# Reviewing a nanobody against the tryptophan synthase alpha chain

The site on this target poses a mixed chemical problem. It is a pocket lined by aromatic and aliphatic side chains, with acidic and basic residues around it and glycine-rich loops that expose backbone. A binder has to fill the greasy part, answer the charges, and stay slim where the loops come close. The target is the tryptophan synthase alpha chain from *Methanosarcina barkeri*, an enzyme that releases indole from indole-3-glycerol phosphate.

Structures and outcomes here are all computed, not measured: each effect comes from comparing how a structure prediction model scored the interface before and after a change. Whether any design binds in reality is unknown.

Target sequence: MERQKISEKFSELREKKEGALICYVMAGDPSAEKTGEIVKALVNGGADIIELGFPFSDPVADGPTIQVAGQRSLAAGMDTQRYFELIKNLDVGIPLVCMTYYNPVFRYGVEKFVEKAADAGISGLIVPDIPVEEAADLKNSCEKHGLDLIFLIAPTTTEGRVQKILERGSGFLYLVSRLGVTGAREDVSSSTRELLSRVETGLPKAVGFGISTGEQAAEVRDAGADAVIVGSAFVKIIDEGKDVNERLEALAKELKSGIKRAS

Starting nanobody, the first reference: QVQLQESGGGLVQAGGSLRLSCAASGSSIRNYDVDWDRQAPGKQRELVATISSEGNTYYADSVKGRFTISRDNAKNTVYLQMNSLKPEDTAVYYCNAYDIRRPALGEEYWGQGTQVTVSS

Co-folded model of the target and the binder:
């Protein structure tokens, strides 16, 4: 199975002068079969990259929306082998990114996990709870198998850590800064604008946390982002269970319209 | 489930000081990043200060040098020390807790807010 690399997707979009839409959903929520339909709906709506969550039963590690989605996935029978089988069988050509916590990777075996992820056609990993200082083995495995390792940066990230992230990260940078629907802010925060402007890199900058509308995506784009990352808004549609594919496609289309404009 | 309760607001004269508290219950705050935001009448809510779970801080330019954010994980509480207060600091102040490790979802918890009024 050949899927587009993350760098190839961003190069394509740069030629079109478009920002990228990155959509997060929990793999296997509500079922493996439904995940295939969900991913297709997001792609039809304009998703450029799909981030697929790895379900894990740690109720203190996720907020309520992801905890319920993870619980539904586990209850439907999702496990590590089925996760890789699901992804391998998805009929989409855009990059897929695995979002997981470090403990499942470590328990499975870092090299083995990365090898299986590459075999499944995953283009990159996000492991948000491993600090860059402790990620050398994971980074080496990802390089060996041709996977990007994506790190998070926030306004509170120290200058020294930013430099290590710029040295070790690939694919894109995940800028954690808040806008929009679940926060009280209706505008791009000054901290987000500052972070976007001061992190100088050749890697695309993707902004996530609380984005749910095309207007918010456009604000993020105007602030200098190369991509927007949206998760909870899609997961809530899946949880509600009514007209899911139509609503997912419509929201993705709205968000893509906001982010794709020239910056 | 994290619940947040702000306290310490009130009326103060310009040049004065206040210390706001954000007490968390239901779960430990130690793994959360915490913001203080404020909303003045007729304005959008704005970020004032952030403290990461590791204790690193960020301040908006308008308050830098005057405000200090801190955390005491043993007391499950985050503080905002506000010095050299100006009438422009008048607002409802909110604390907000979120886990940076789940950025795509924007899962967050808000307090109800506490009023700070700075008279000239």
């Amino acid at each position: 199975m050949e899927r587009q690399k993350i760098s190839e997707k961003f190069s394509e979009l740069r030629e079109k002068k478009e920002g990228a839409l990155i959509c997060y959903v929990m793999a296997g929520d509500p079922s493996a079969e439904k995940t295939g339909e969900i991913v297709k709906a997001l792609v039809n709506g304009g998703a450029d990259i799909i981030e697929l969550g790895f379900p894990f039963s740690d109720p203190v590690a996720d907020g309520p929306t992801i905890q319920v989605a993870g619980q539904r996935s586990l209850a439907a029978g999702m496990d590590t082998q089925r996760y890789f089988e699901l992804i391998k069988n998805l009929d989409v050509g855009i990059p897929l990114v695995c979002m997981t916590y470090y403990n499942p990777v470590f328990r499975y075996g870092v090299e083995k996990f990365v090898e299986k992820a590459a075999d499944a056609g995953i283009s990159g990993l996000i492991v948000p709870d491993i600090p860059v200082e402790e990620a050398a083995d994971l980074k080496n495995s990802c390089e060996k198998h041709g996977l990007d390792l994506i790190f998070l940066i926030a306004p509170t990230t120290t200058e020294g850590r930013v430099q290590k992230i710029l040295e070790r990260g690939s694919g894109f940078l995940y800028l954690v800064s808040r806008l929009g629907v679940t926060g009280a802010r209706e505008d791009v925060s000054s901290s987000t604008r500052e972070l976007l402007s001061r992190v100088e890199t050749g890697l695309p900058k993707a902004v996530g946390f609380g984005i749910s509308t095309g207007e918010q995506a456009a604000e993020v784009r105007d602030a200098g982002a190369d991509a927007v990352i949206v998760g909870s808004a899609f997961v809530k549609i899946i949880d509600e269970g009514k007209d899911v594919n139509e609503r997912l496609e419509a929201l993705a289309k709205e968000l893509k319209s906001g982010i794709k404009r020239a910056s | 489930q994290v619940q947040l309760q702000e306290s310490g607001g009130g009326l103060v004269q310009a040049g004065g000081s206040l210390r706001l508290s954000c007490a968390a219950s239901g779960s430990s705050i130690r793994n959360y990043d915490v913001d203080w935001d404020r909303q003045a009448p007729g304005k959008q809510r704005e970020l004032v200060a952030t403290i990461s779970s590791e204790g690193n801080t960020y301040y908006a330019d308008s308050v830098k040098g005057r405000f200090t954010i801190s955390r005491d994980n043993a007391k499950n509480t985050v503080y905002l020390q506000m010095n050299s207060l100006k009438p422009e600091d008048t607002a409802v102040y909110y604390c907000n807790a979120y886990d940076i490790r789940r950025p795509a979802l924007g899962e967050e918890y808000w307090g109800q807010g506490t009023q700070v009024t700075v008279s000239s």

Numbering is sequential along each chain, not an antibody scheme. Each trial altered the reference, the best-scoring design so far.

## Trial 1: R101Y/E107D

Both positions are in CDR3. Arg101 lay against target Pro128 and Asp129. Glu107 rested on target Gly63 and Pro64 and hydrogen-bonded to Thr65, including its backbone. The mutations put an aromatic ring at 101 and a shorter acid at 107.

The variant scored far below the reference, which was kept. The model gave no reliable placement, so new contacts cannot be read, and neither mutation can be singled out.

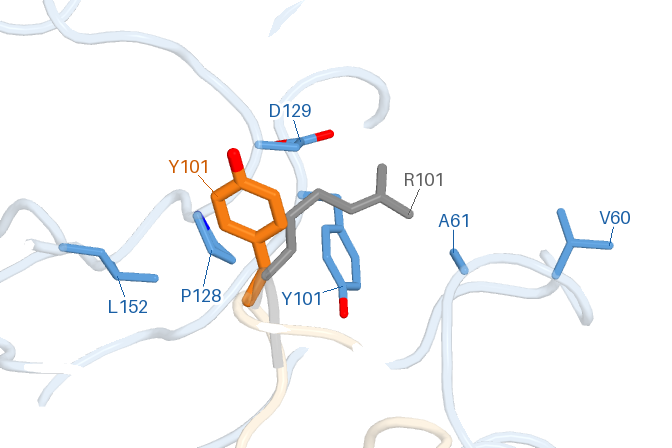
Close-up of R101Y laid onto the earlier design's pose, with the old side chain gray, the new one orange, and target residues including Tyr101, Pro128 and Asp129 blue. Here and below, any dashes link polar atoms that lie close in one sampled model; some don't hold up in repeat predictions, and the text doesn't count them.

## Trial 2: E107D/Y109W

Glu107 had the contacts just described. Tyr109, near the end of CDR3, only grazed target Gly63 and Pro64. The acid was again shortened, this time with tryptophan at 109.

This variant was predicted to bind more tightly and became the reference. Asp107 touched Gly63 and Thr65 and kept a hydrogen bond to Thr65, though not the one to its backbone. Trp109 now sat firmly against Gly63 and Pro64, and Leu105 gained contact with Val235. Tryptophan's larger aromatic surface probably helped, but the mutations were not separated.

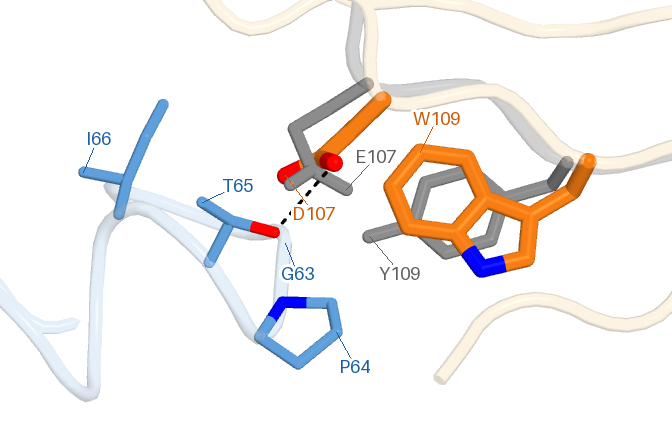
Close-up of E107D and Y109W beside target Gly63, Pro64, Thr65 and Ile66.

## Trial 3: N31D/I100P/R101Y

Asn31 in CDR1 brushed target Val60. In CDR3, Ile100 packed against Val176, while Arg101 lay on Asp129 and used its backbone to hydrogen-bond to the target's Tyr101. The mutations brought in an acid, a proline and a tyrosine.

The predicted effect was strongly negative, and the reference stood. Again the model settled on no trustworthy pose, so the contacts offer no explanation.

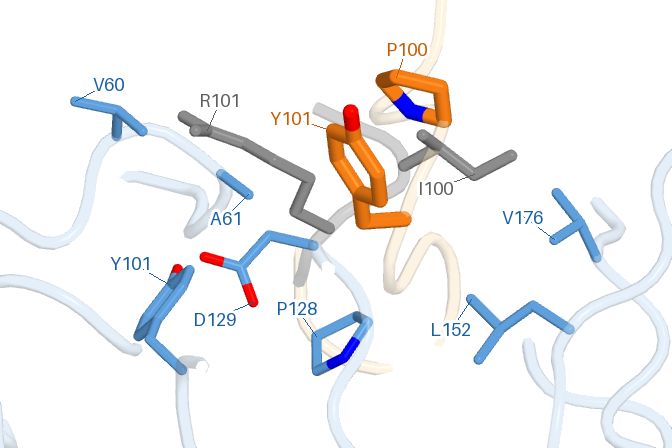
Close-up of I100P and R101Y, with target residues including Tyr101, Asp129 and Val176.

## Trial 4: D99N/P103R

Asp99 skimmed target Phe209. Pro103 sat among Met99, Leu152, Tyr174 and Val176, a largely nonpolar setting. The mutations removed a negative charge at 99 and added a positive one at 103.

The modelled interaction got weaker, and the reference was retained. The pose shifted, leaving Arg103 against the target's Arg178. Asn99 reached Ala61, and Asn31, Tyr32 and Gln44 found new contacts, but Asn56, Tyr58 and Arg102 each lost one. Repulsion between the two arginines is a likely contributor.

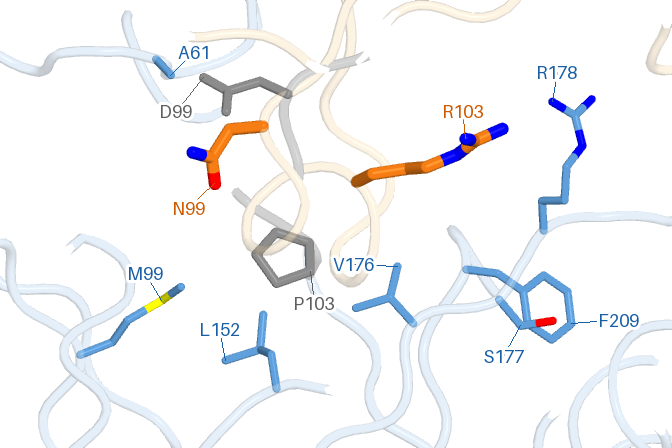
Close-up of D99N and P103R, with target residues including Met99, Leu152, Val176 and Arg178.

## Trial 5: R102H/L105F

Arg102 packed against target Ala61, Ile66 and Tyr101, with a hydrogen bond to that tyrosine. Leu105 touched Tyr24, Thr65, Ile66, Gly231 and Val235, while its backbone bonded to Ser232. Histidine and phenylalanine took their places.

The score fell far below the reference, which remained in place. His102 lost Ala61 but kept its other contacts. Phe105 lost Thr65 and Val235, gained packing on Ser232, and kept the backbone bond. So much survived that the contacts do not account for the size of the drop; phenylalanine's extra bulk may have fitted poorly.

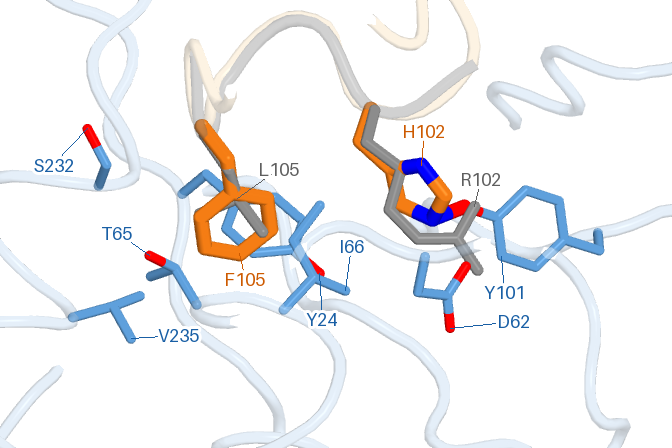
Close-up of R102H and L105F, with target residues including Tyr24, Ile66, Tyr101 and Ser232.

## Trial 6: Y58F/Y98I/D99E

Tyr58 in CDR2 lay on target Pro155, Thr156 and Ser191. Tyr98 covered Arg178 and Phe209, and Asp99 grazed Phe209. The mutations removed a hydroxyl, replaced an aromatic with an aliphatic, and lengthened an acid.

The score was level with the reference, which was not replaced. Phe58 lost only Thr156, Ile98 kept both partners, and Glu99 made light contact with Asp62 and Phe209. Arg102 let go of Ala61. Tyr58 had shown no hydrogen bond in this reference, so losing its hydroxyl probably cost little.

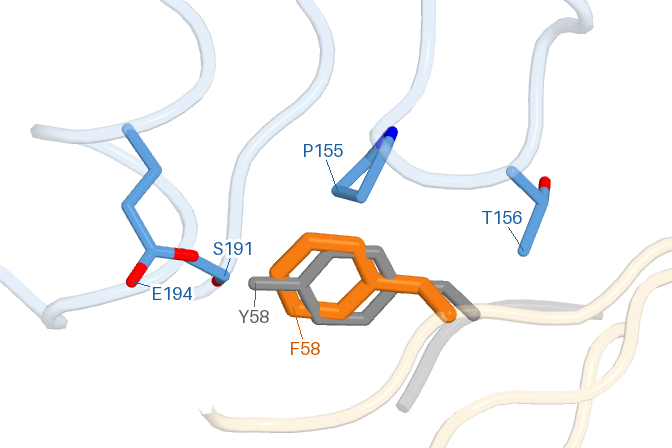
Close-up of Y58F beside target Pro155, Thr156, Ser191 and Glu194.

## Trial 7: I100L/P103V

Ile100 rested on target Val176, and Pro103 on Met99, Leu152, Tyr174 and Val176. Both mutations swapped one nonpolar side chain for another.

The variant was predicted to bind more weakly and was not carried forward. Leu100 touched Ala154 as well as Val176, but Val103 merely brushed Met99 and Pro128. Asp99, Asp107 and Glu108 gained contacts. Arg102 lost Ile66, while Ala104 lost Tyr24 and a backbone-to-backbone hydrogen bond with Ser232. That lost bond may have contributed.

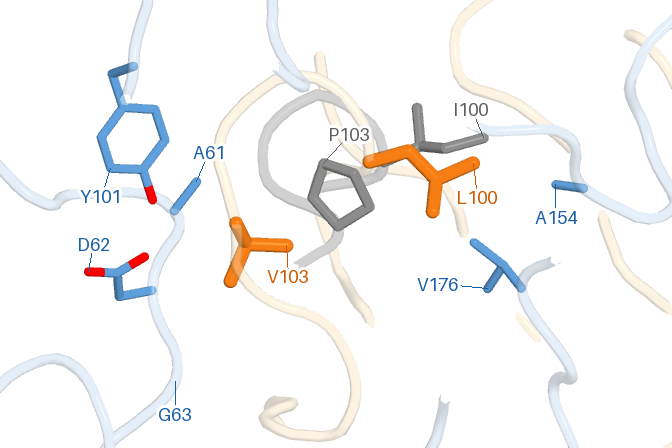
Close-up of I100L and P103V, with the old binder laid onto the new pose and target residues including Tyr101, Ala154 and Val176.

## Trial 8: D33E/R102M

Asp33 in CDR1 came only lightly against target Thr156. Arg102 still had Ala61, Ile66 and its hydrogen-bonded Tyr101. The mutations extended the acid and replaced the arginine with an uncharged, flexible side chain.

This variant scored above the reference and replaced it. Glu33 hydrogen-bonded to Thr156. Met102 gave up Ala61 and the bond to Tyr101 but packed on Tyr24, Ile66, Met99 and Tyr101; Ser27 also gained a hydrogen bond to Asp62. Methionine probably suits these nonpolar and aromatic neighbors, although Glu33 may share the credit.

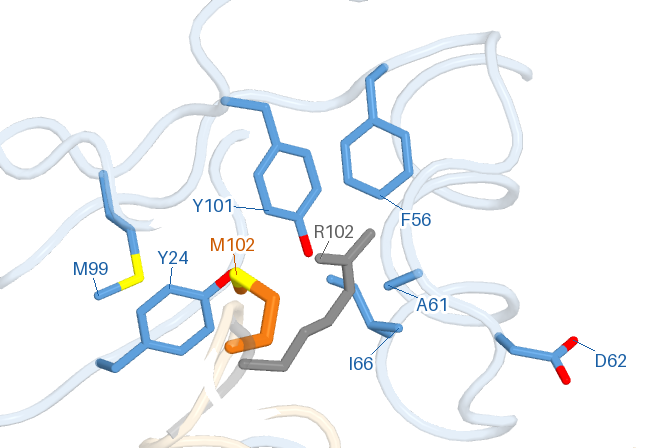
Close-up of R102M, with target residues including Tyr24, Ile66, Met99 and Tyr101.

## Trial 9: I51N/S52N/T57L

All three positions are in CDR2 near target Thr156: Ser52 packed on it, while Ile51 and Thr57 just reached it. The mutations placed asparagine at 51 and 52 and leucine at 57.

The predicted effect was negative and large, so the reference stayed. Asn52 kept its packing and even gained a hydrogen bond to Thr156, while Asn51 and Leu57 held no lasting contact. These small changes do not explain so large a loss.

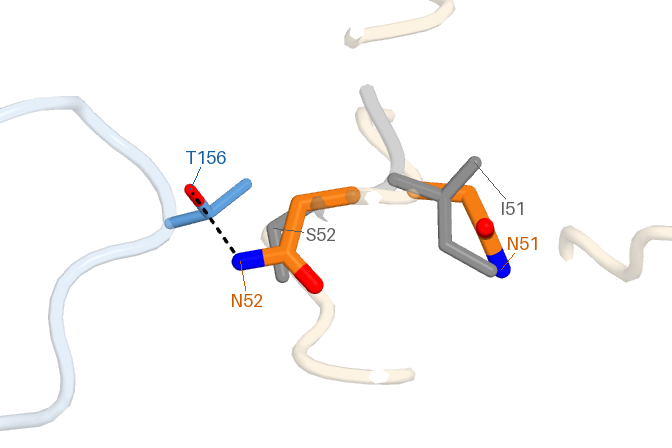
Close-up of I51N and S52N beside target Thr156.

## Trial 10: N31D/I100P

Asn31 had no lasting target contact in this reference, and Ile100 lay on Val176. Two mutations from Trial 3 returned, without R101Y.

The score came out below the reference, which was kept. Asp31 grazed Val60, and Pro100 grazed Leu152 and Val176. Leu105 gained Gly231, but Ser27 and Tyr32 lost hydrogen bonds to Asp62, and Ala104 lost Tyr24. Asp99 also ended up near Asp62, where like charges probably disfavor each other.

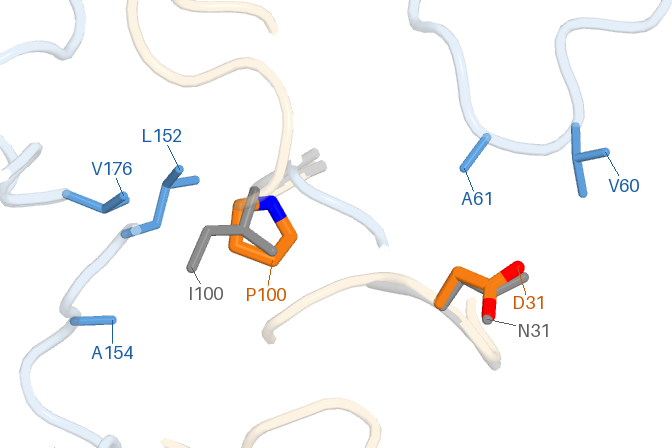
Close-up of N31D and I100P, with target residues including Val60, Leu152, Ala154 and Val176.

## Trial 11: I100P/R101Y/P103A

Ile100 packed on target Val176, Arg101 on Tyr101, Pro128 and Asp129, and Pro103 on Leu152, Tyr174 and Val176. The mutations placed proline, tyrosine and alanine at these neighboring positions.

The modelled interaction got stronger, and this variant became the reference. The pose shifted. The binder's Tyr101 now packed among Tyr24, Met99, Ile126, Pro128, Leu152 and Tyr174 and hydrogen-bonded to Glu51. Pro100 met Ala154, while Ala103 made only glancing contacts. Gln1, Asn31 and Tyr32 gained contacts; Ser27 and Tyr32 lost bonds to Asp62, and Asp37 lost a salt bridge to Arg178. An aromatic ring with a polar hydroxyl plausibly suits this pocket, but only the combination was tested.

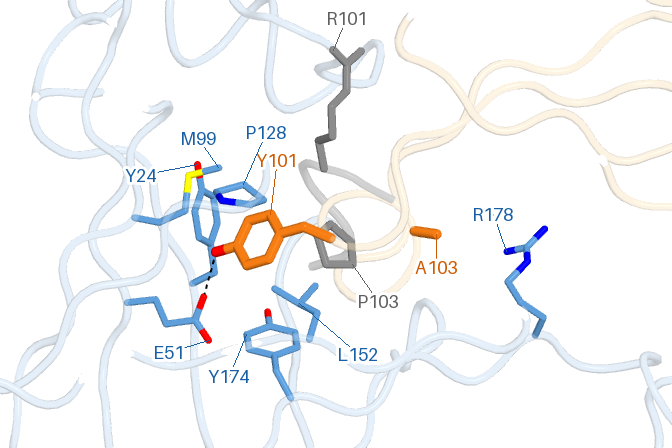
Close-up of R101Y and P103A, with target residues including Tyr24, Glu51, Leu152 and Tyr174.

## Trial 12: G106Q/W109Q

Gly106 hydrogen-bonded through its backbone to target Ser232. Trp109 bonded to the backbone of Asp62 and covered Gly63 and Pro64. Glutamine replaced both.

The variant scored far below the reference, which was unchanged. No dependable pose emerged. Losing tryptophan's aromatic surface may have hurt, but the new side chain at 106 is an equal suspect.

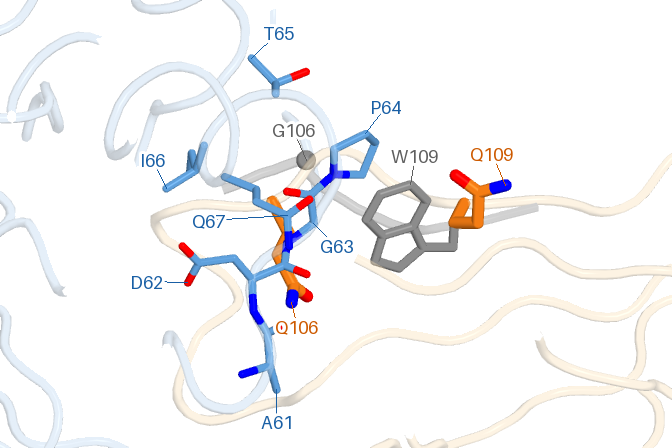
Close-up of G106Q and W109Q laid onto the earlier design's pose, with target residues including Asp62, Gly63 and Pro64.

## Trial 13: Y32N/G106Y

Tyr32 in CDR1 lay on target Ala61 and hydrogen-bonded to the backbone of Asp62. Gly106 held its backbone bond to Ser232. The mutations shrank the first side chain and gave the second position a large one.

Binding was predicted to be much weaker, and the reference held. The model could not place this variant reliably either. Bulk at 106 is a possible cause, as is the loss of Tyr32.

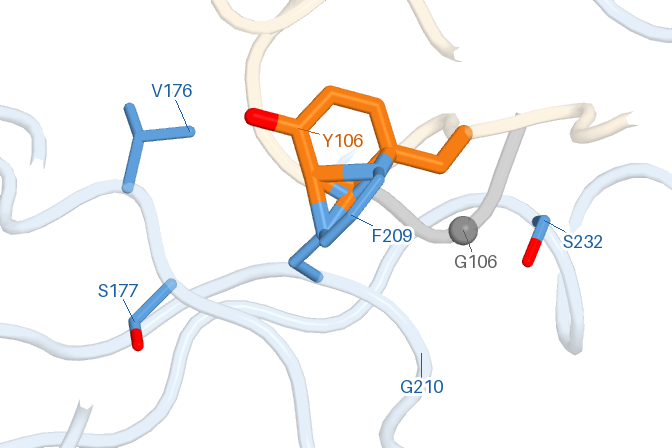
Close-up of G106Y, with target residues including Phe209, Gly210 and Ser232.

## Trial 14: Y58D/P100G/G106K

Tyr58 packed on target Pro155 and Thr156 and now hydrogen-bonded to the backbone of Thr156. Pro100 touched Ala154, and Gly106 bonded to Ser232 as before. Aspartate, glycine and lysine were substituted.

The predicted effect was heavily negative, so nothing was carried forward. With no dependable pose, the three mutations cannot be told apart, though a long side chain at 106 may again have been too large.

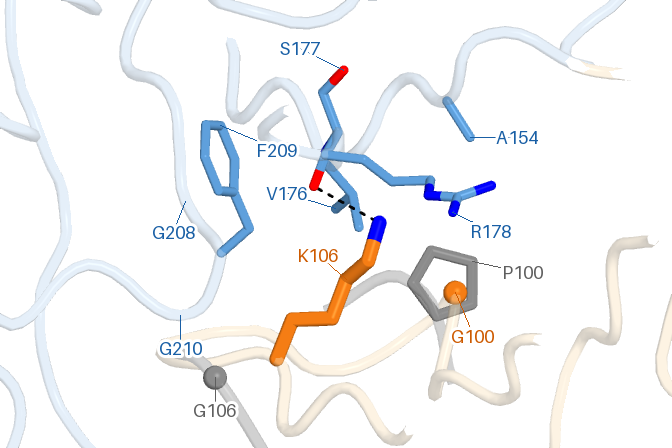
Close-up of P100G and G106K, with target residues including Ala154, Arg178, Phe209 and Gly210.

## Trial 15: N31G/Y101R/W109Y

Asn31 touched target Val60. Tyr101 filled its pocket and bonded to Glu51, while Trp109 held the backbone of Asp62 and covered Gly63 and Pro64. The mutations removed the side chain at 31 and restored the starting residues at 101 and 109.

The score dropped far below the reference, which survived. Arg101 kept only Pro128, and Gly31 had no steady partner. Tyr109 kept its contacts and added a hydrogen bond to Gln67. Leu105 gained Met99, but Gln1 and Tyr32 lost contacts. Arginine's charge probably suits the nonpolar pocket less well than tyrosine's ring.

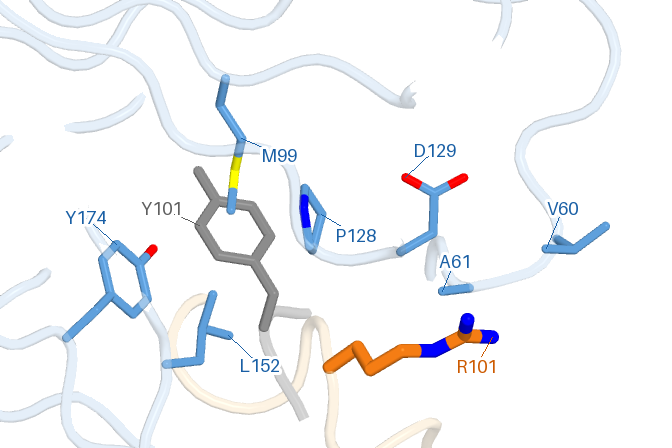
Close-up of Y101R, with target residues including Met99, Pro128, Leu152 and Tyr174.

## Trial 16: Y58F/A103P/G106Q

Tyr58 packed on target Pro155 and Thr156 and bonded to the latter's backbone. Ala103 made glancing contacts around Val176 and Phe209, and Gly106 kept its backbone bond to Ser232. The mutations removed a hydroxyl, restored proline, and added a polar side chain.

The modelled interaction became much weaker, leaving the reference in place. In a shifted pose, Pro103 packed on Leu152, Tyr174, Val176 and Phe209, and Gln106 on Phe209, Gly210 and Ser232, with a hydrogen bond to the serine. Phe58 kept Pro155 and met Glu194 but lost Thr156. Asn31, Asn56 and Tyr98 gained contacts; Gln1, Glu33 and Gln44 lost some. The missing Tyr58 hydrogen bond may have mattered, but new packing clearly did not rescue the score.

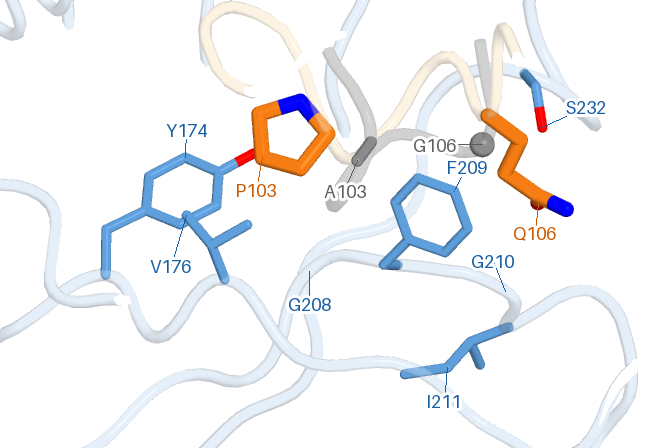
Close-up of A103P and G106Q, with target residues including Tyr174, Val176, Phe209 and Ser232.

## The final design

The variant from Trial 11 remained the best. It carries D33E/I100P/R101Y/R102M/P103A/E107D/Y109W relative to the start and is predicted to bind far more tightly than that design.

Final nanobody sequence: QVQLQESGGGLVQAGGSLRLSCAASGSSIRNYEVDWDRQAPGKQRELVATISSEGNTYYADSVKGRFTISRDNAKNTVYLQMNSLKPEDTAVYYCNAYDPYMAALGDEWWGQGTQVTVSS

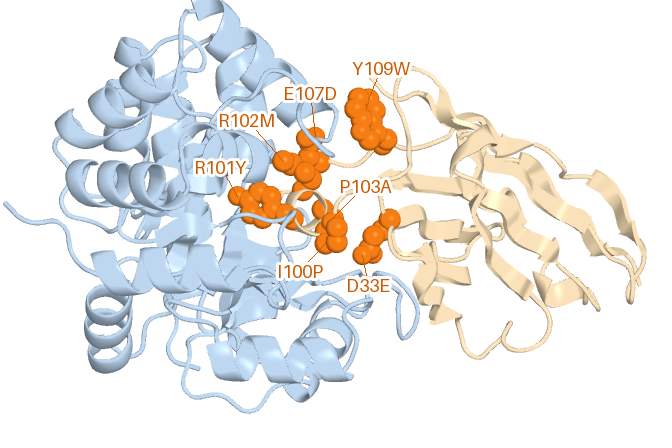
The whole final complex, with the target pale blue, the binder pale orange, and the side chains that differ from the start shown as orange spheres.

## What this target wants from a binder

The predictions favor a CDR3 that carries most of the interface. At 101, they favor tyrosine within the final loop: its ring meets the nonpolar pocket and it bonds to Glu51. The same mutation scored badly in two earlier settings, so it should be treated as part of a combination with Pro100 and Ala103. Proline at 100 was likewise favored only in that company. At 103, arginine and valine came with weaker scores, and restoring proline did not help the final loop.

At 102, a flexible nonpolar side chain such as methionine looks suitable. Leucine at 105 is worth keeping, since the one bulkier replacement tried came with a large loss. Glycine at 106 deserves the most caution: glutamine, tyrosine and lysine all accompanied large losses, though never alone. Aspartate at 107 and tryptophan at 109 are favored together, against the loop around Gly63 and Pro64.

Outside CDR3, the predictions favor glutamate at 33 for Thr156, and tyrosine at 32 and 58 for hydrogen bonds to target backbone. Phenylalanine at 58 was tolerated only before that bond appeared. Asp35 and Glu108 pair with Arg178, and Glu54 with Arg161; these acids were never varied, so keeping them is prudent, not proven. What to avoid is extra positive charge near Arg178, bulk at 106, and wholesale change in CDR2 around Thr156.